The target is a CpXC domain-containing protein from a Chloroflexota bacterium.

Target sequence: MRRESTRVVCGFGHQFETSVYRSANVTRAPELRQAIVSGQFNLTICPVCANESYADVPFLYHDTETSLRVWVYPDRNRHAREEILAKIRRAAVIVNTVLPTDRSGPELIFGLDELRDLIA

Starting binder sequence: MIEKLMKELKRLAKQAEKKAEKKGGENFEDVADEFYETTVESIESGESDEELIKKLIKVLEEYLKQ

All structures and outcomes here come from computational prediction, and real binding may differ.

## Variant 1

The starting binder is the first parent sequence, the best design so far. On its second helix, D30 pairs with the target's R28, A32 touches L99, and Y36 lies against the target's L60, H62 and L99 while hydrogen-bonding to R69. After D30I/A32W/Y36V, how well is this binder predicted to bind?

Probably less well than before. W32 reaches the target's T64 and P100, but I30 loses the salt bridge and V36 keeps only the target's L60. The added bulk apparently cannot repay those losses.

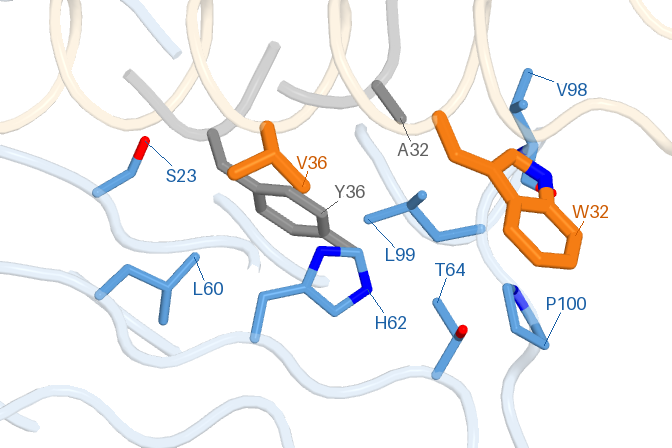
Y36V and A32W near the target's L60, H62 and L99, with old side chains gray, new ones orange and target residues blue. Throughout, dashed lines are the polar contacts of just the one model drawn; the text follows the consensus of the predictions, so the two can differ.

## Variant 2

Binder Y36 bonds to the target's R69, while E41, further along helix 2, sits near the like-charged target residue E4. Is Y36E/E41V expected to help binding, hinder it, or neither?

Neither, really, and the parent sequence stays. E36 forms a salt bridge with the target's R69 and hydrogen bonds to S23 and H62, while V41 rests on R22. New polar links may make up for the missing ring.

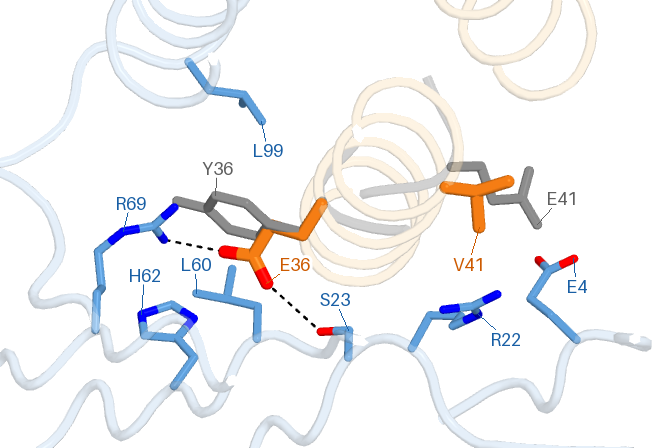
Y36E and E41V with the target's E4, R22, H62 and R69.

## Variant 3

Binder D33 bonds to the target's N25 and R28, Y36 bonds to R69, and I53, on helix 3, touches the target's I94. What does D33M/Y36L/I53M do to predicted binding?

It weakens binding. M53 still meets the target's I94 and L36 keeps much of the tyrosine's packing, but neither M33 nor L36 can make the old polar bonds. This patch seems to need more than hydrophobic contact.

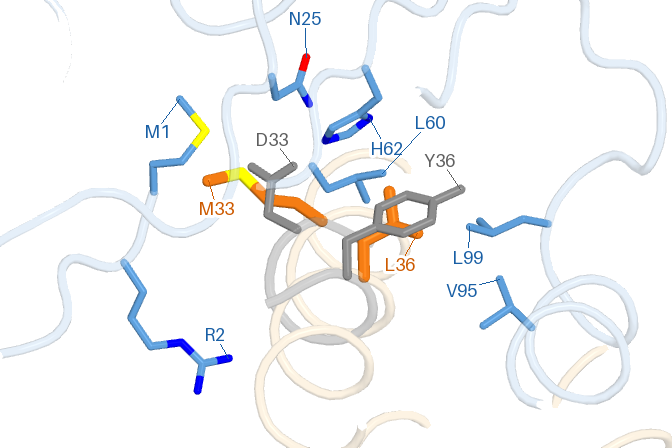
Y36L and D33M with the target's M1, N25, L60 and H62.

## Variant 4

A13, on the binder's first helix, touches the target's V98. Binder E29 makes a backbone-mediated hydrogen bond with the target's R28, and E34 pairs with R2. How does A13L/E29Q/E34D alter modelled recognition of the target?

Recognition worsens sharply. All three keep their partners, though the bond at 29 disappears and binder K10 leaves the target's T97. Leucine may be too large for position 13, but these modest contact changes hardly explain the drop.

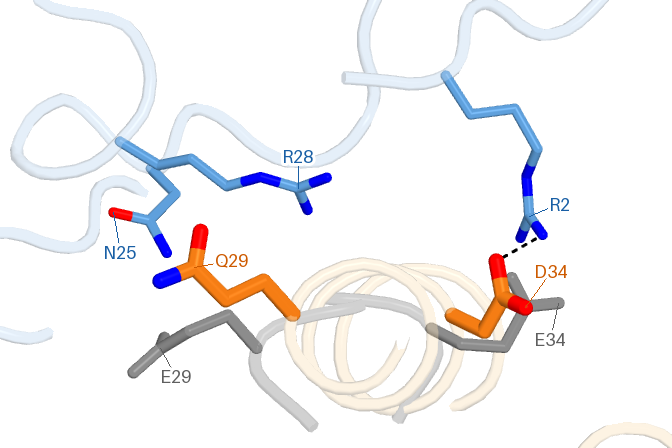
E29Q and E34D with the target's R2, N25 and R28.

## Variant 5

Binder D33 links to the target's N25 and R28, E34 pairs with R2, and I53 leans on I94. Briefly, what is the prediction for D33E/E34Q/I53A and binding?

It improves, and this variant becomes the parent sequence. E33 gives up the target's R28 but hydrogen-bonds to S23, N25 and H62. Q34 still touches the target's R2, and A53 only grazes I94. Glutamate's extra reach is a plausible reason, although no replacement is tested alone.

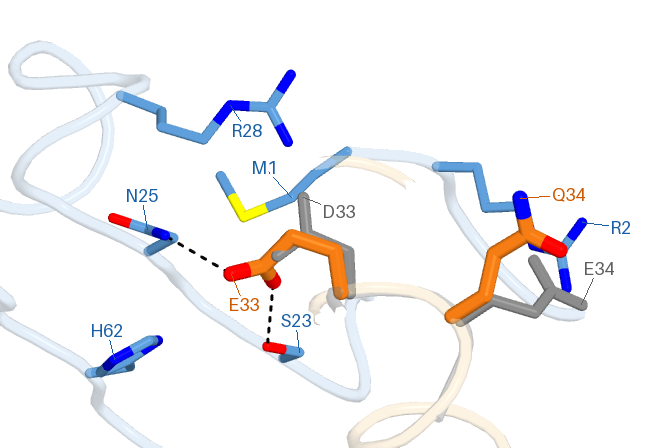
D33E and E34Q with the target's R2, S23, N25 and H62.

## Variant 6

Binder Y36 bonds to the target's R69, I43 nestles among W71, K87, I88 and A91, and L56, on helix 3, meets V95. After Y36A/I43H/L56F, how well should the binder hold on, according to the model?

Probably far less well. F56 broadens its contacts and H43 bonds to the target's Y73, but H43 leaves I88 and A91, and A36 retains only H62. Disturbing two well-filled sites at once is the likely cost.

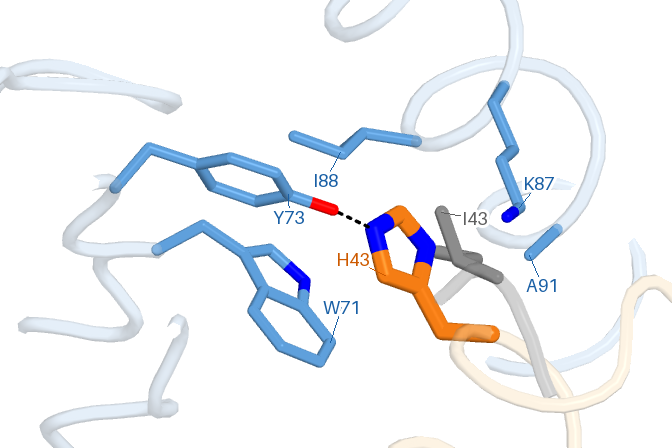
I43H with the target's W71, Y73, K87, I88 and A91.

## Variant 7

On binder helix 1, L9 brushes the target's I94, T97 and V98, and K10 touches T97. Binder E41 remains near the target's E4. Would you expect L9P/K10R/E41Q to be a help, a hindrance or neither?

A large predicted hindrance. All three new residues make only faint contact, and binder A32 and Y36 lose the target's L99. Proline lacks the backbone hydrogen that a helix needs, so P9 is the natural suspect.

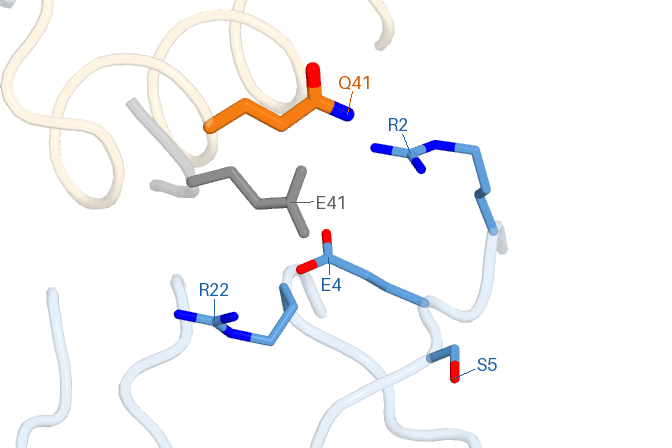
E41Q with the target's R2, E4, S5 and R22.

## Variant 8

Binder K10 rests on the target's T97, and F28, early in helix 2, lightly touches V98 and L99. What does K10P/F28I do to computed binding?

It weakens binding greatly. P10 scarcely reaches the target's T97, and I28 has no lasting contact. Proline may again distort helix 1, though losing the phenylalanine could matter too.

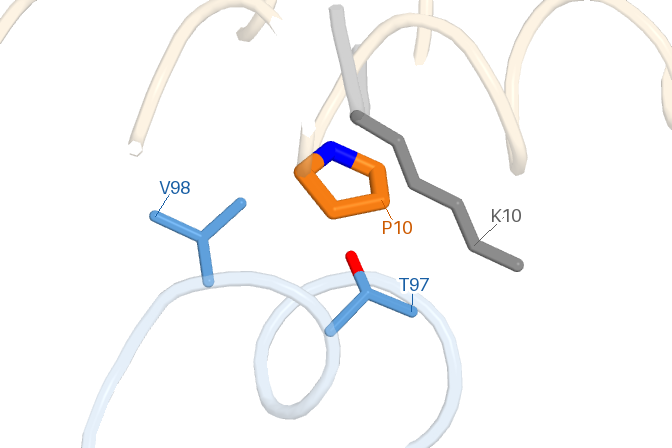
K10P with the target's T97 and V98.

## Variant 9

On binder helix 2, F35 covers the target's V98 and L99. Binder E37 bonds to the target's R2 but also lies near the negative E4. How does F35I/E37A change predicted recognition?

Recognition improves greatly, making this the new parent sequence. I35 keeps both hydrophobic partners, A37 barely meets the target, and the binder's L60 now reaches the target's V98. Relief of charge repulsion, a closer fit at 35, or both may outweigh the lost bonds.

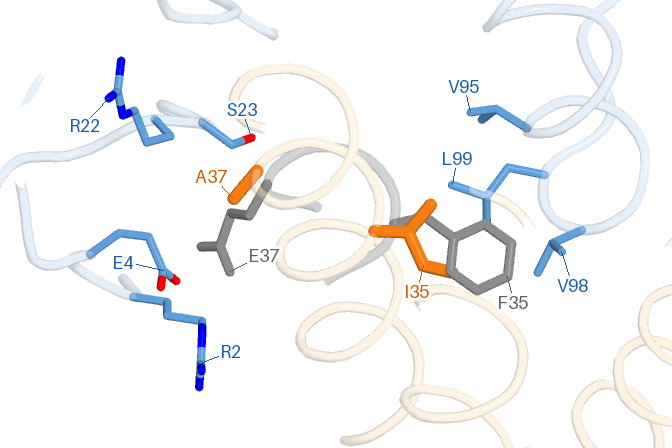
E37A and F35I with the target's R2, E4, V98 and L99.

## Variant 10

Binder Y36 still bonds to the target's R69, and I43 sits among W71, K87, I88 and A91. In brief, what do Y36I/I43V mean for modelled binding?

They impair it. I36 touches the target's L60 and L99 but cannot bond to R69, and V43 keeps only W71. Binder E33 also loses its bonds to the target's S23 and H62, suggesting that the tyrosine supports the neighbouring polar network.

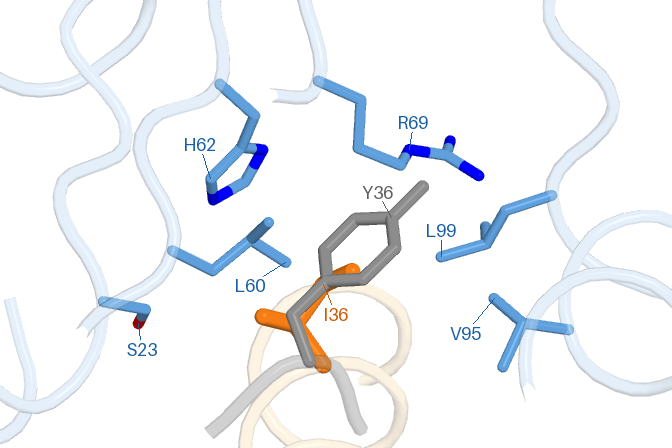
Y36I with the target's L60, H62, R69 and L99.

## Variant 11

Binder A13 and I35 both touch the target's V98, and I35 also meets L99. After A13L/I35V, how well is the binder expected to bind?

Probably much less well. L13 stays on the target's V98, but the shorter V35 loses it, and binder L9 and F28 shed contacts. Both variants carrying A13L fare badly, hinting at crowding there, although a gap at 35 may contribute.

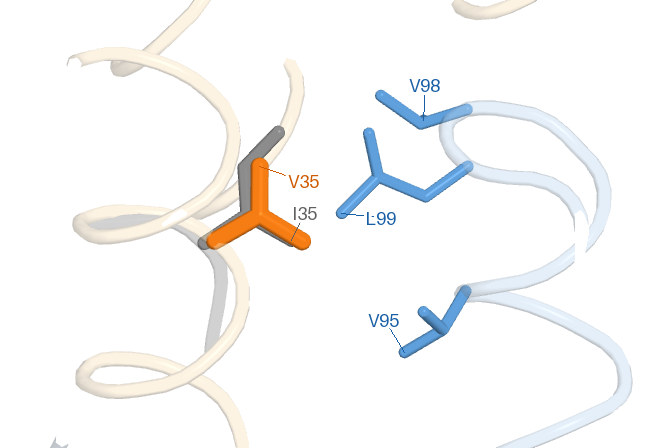
I35V with the target's V95, V98 and L99.

## Variant 12

In the parent sequence, E29 now pairs with the target's R28, and E41 pairs with R22 while lying near E4. What is your verdict on E29A/E41K: a predicted help, a hindrance or neither?

Neither, so the parent sequence is kept. A29 still touches the target's R28, and K41 forms a salt bridge with E4. With opposite target charges beside it, position 41 can apparently switch partners, and the bridge at 29 looks dispensable here.

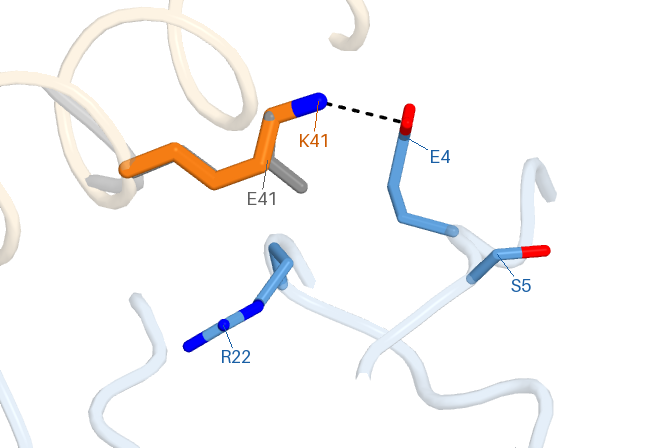
E41K with the target's E4, S5 and R22.

## Variant 13

M6, on binder helix 1, lies against the target's I94, and V40, on helix 2, fits among R22, P58, F59 and W71. What does M6T/V40L do to binding in the model?

It weakens binding substantially. T6 leaves the target's I94 and only brushes T97. L40 adds the target's Y73, yet binder E41 loses packing against E4 and R22. Leucine may overfill a site that suits valine, while threonine strips away hydrophobic cover.

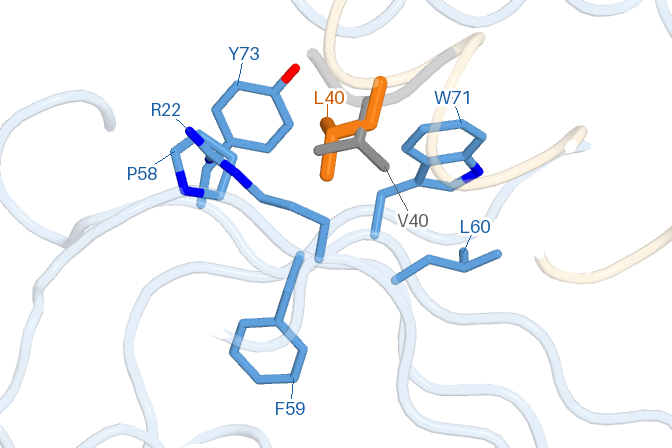
V40L with the target's R22, P58, F59, W71 and Y73.

## Variant 14

Binder A32 sits against the target's L99, and A53 just grazes I94. How is A32T/A53F expected to alter recognition?

Recognition becomes far worse, and the binder shifts on the target. Both new side chains make only faint contact, while binder M6 leaves the target's I94 and L9 leaves T97. Branched threonine or bulky phenylalanine may disturb how the helices settle.

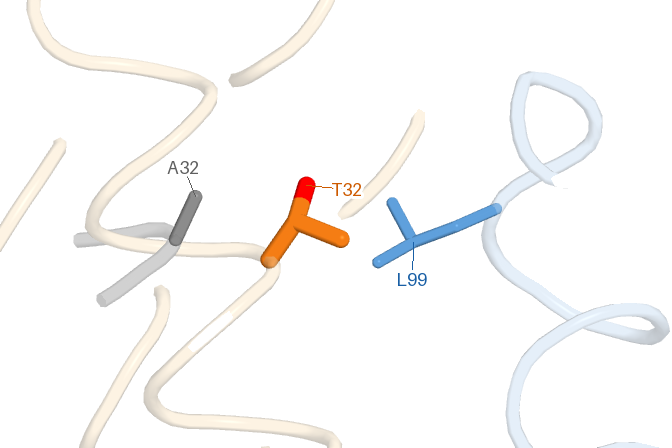
A32T beside the target's L99.

## Variant 15

Binder A13 touches the target's V98, I43 occupies the site beside W71, and E44 pairs with R22 and touches P58. Briefly: A13G/I43V/E44A and predicted binding?

No real effect, and the parent sequence stands. G13 and A44 hardly touch the target, while V43 keeps W71 and K87. These smaller residues seem tolerable, which points toward Y36I as the costlier replacement in variant 10.

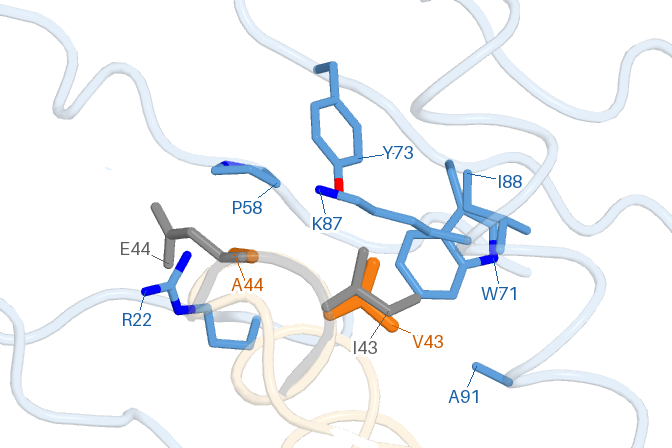
I43V and E44A with the target's R22, P58, W71 and K87.

## Variant 16

Binder E29 pairs with the target's R28, and E33 hydrogen-bonds to S23, N25 and H62. After E29K/E33F, how strong is binding predicted to be?

Probably far weaker than before. F33 touches the target's M1 and N25 but makes none of those bonds, and K29 puts a positive charge beside R28. Since position 29 has already tolerated alanine, the lost network or the new repulsion seems likelier to matter than the missing bridge.

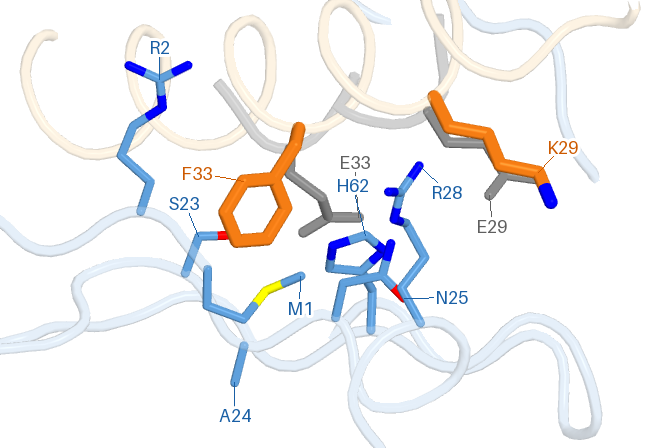
E33F and E29K with the target's S23, N25, R28 and H62.

## Variant 17

Binder I35 covers the target's V98 and L99, while A37 lightly touches E4, R22 and S23. Does the model see I35W/A37Y as a help, a hindrance or neither?

A severe hindrance. The model cannot place this binder with confidence, so its contacts offer no explanation. Two large rings may simply not fit along this helix.

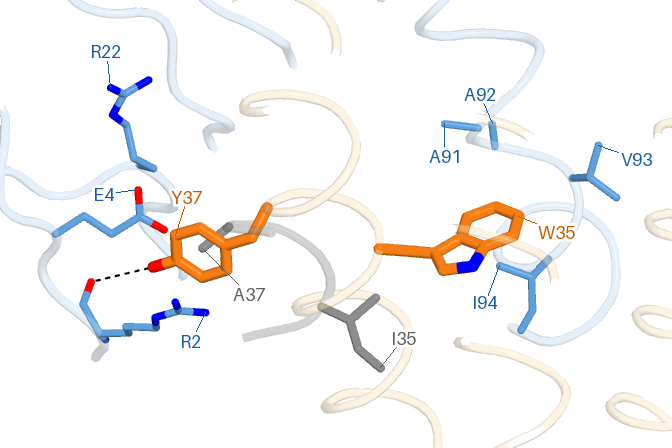
A37Y and I35W with target residues including R2, E4, R22 and I94.

## Variant 18

K4, on binder helix 1, has no lasting target contact. Binder E29 pairs with the target's R28, and Y36 bonds to R69. What does K4E/E29A/Y36I do to expected binding?

It weakens binding greatly. Binder E4 stays clear of the target, and A29 gains a backbone-mediated bond with R28. As in variant 10, I36 loses the target's R69 and binder E33 loses S23 and H62. That again implicates position 36, though the contacts do not explain the steeper fall.

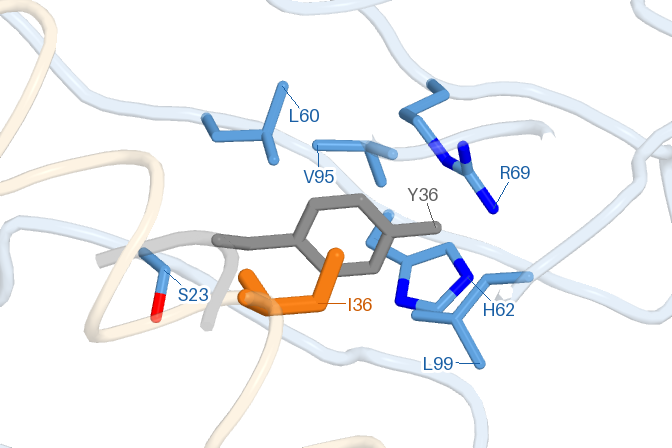
Y36I with the target's S23, L60, H62 and R69.

## Variant 19

Binder A13 touches the target's V98, F28 touches L99, and E41 lies between E4 and R22. How does A13Y/F28W/E41D alter computed recognition?

Recognition worsens considerably. Y13 extends to the target's P100, W28 keeps L99 and D41 keeps the bridge to R22, but binder L9 and L56 lose the target's T97 and V95. The larger rings may push the binder away from that target helix.

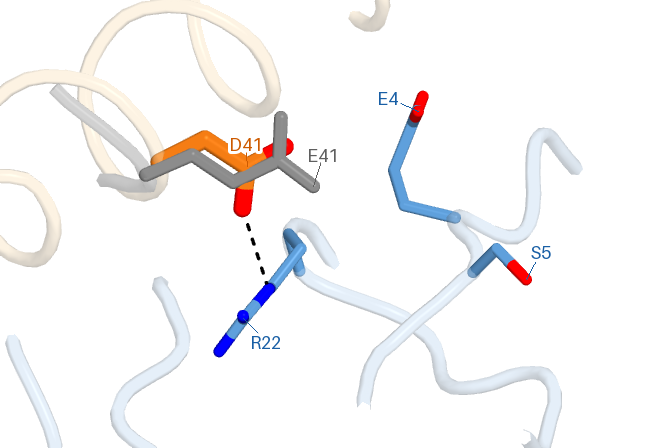
E41D with the target's E4, S5 and R22.

## What the predictions favor

The best design overall is variant 9, which carries D33E/E34Q/F35I/E37A/I53A. It is predicted to bind far better than the starting binder, and its interface is modelled with confidence.

Final binder sequence: MIEKLMKELKRLAKQAEKKAEKKGGENFEDVAEQIYATTVESIESGESDEELAKKLIKVLEEYLKQ

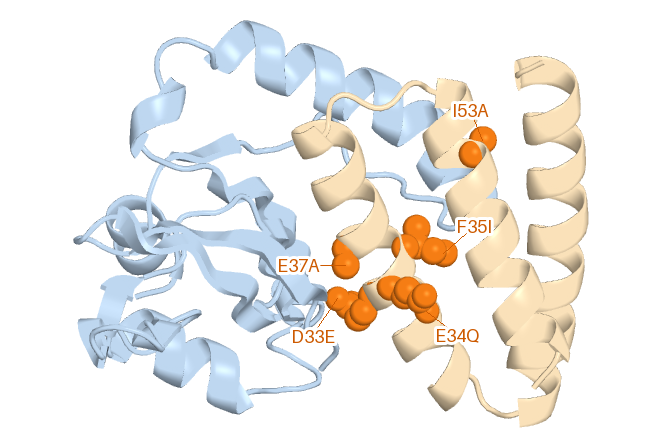
The final complex, with the target pale blue, the binder pale orange and side chains that differ from the start as orange spheres.

Because replacements always come in groups, each preference is an inference. The predictions favor a close hydrophobic fit over the target's I94, V95, V98 and L99, supplied by binder M6, L9, F28, I35 and the third helix, with small residues at 13, 32 and 53. Beside the target's W71, they favor valine at binder position 40 and isoleucine or valine at 43.

Around the target's S23, N25, H62 and R69, they favor side chains that make polar bonds: glutamate at binder position 33 and tyrosine at 36, where glutamate also appears acceptable. Alanine suits position 37, near the target's E4. The salt bridges from binder positions 29 and 44 look optional, and 41 accepts either charge.

The predictions argue against proline in helix 1, purely hydrophobic residues at 33 or 36, and added bulk at 13, 32, 35, 37 or 40, even where a larger side chain touches more of the target.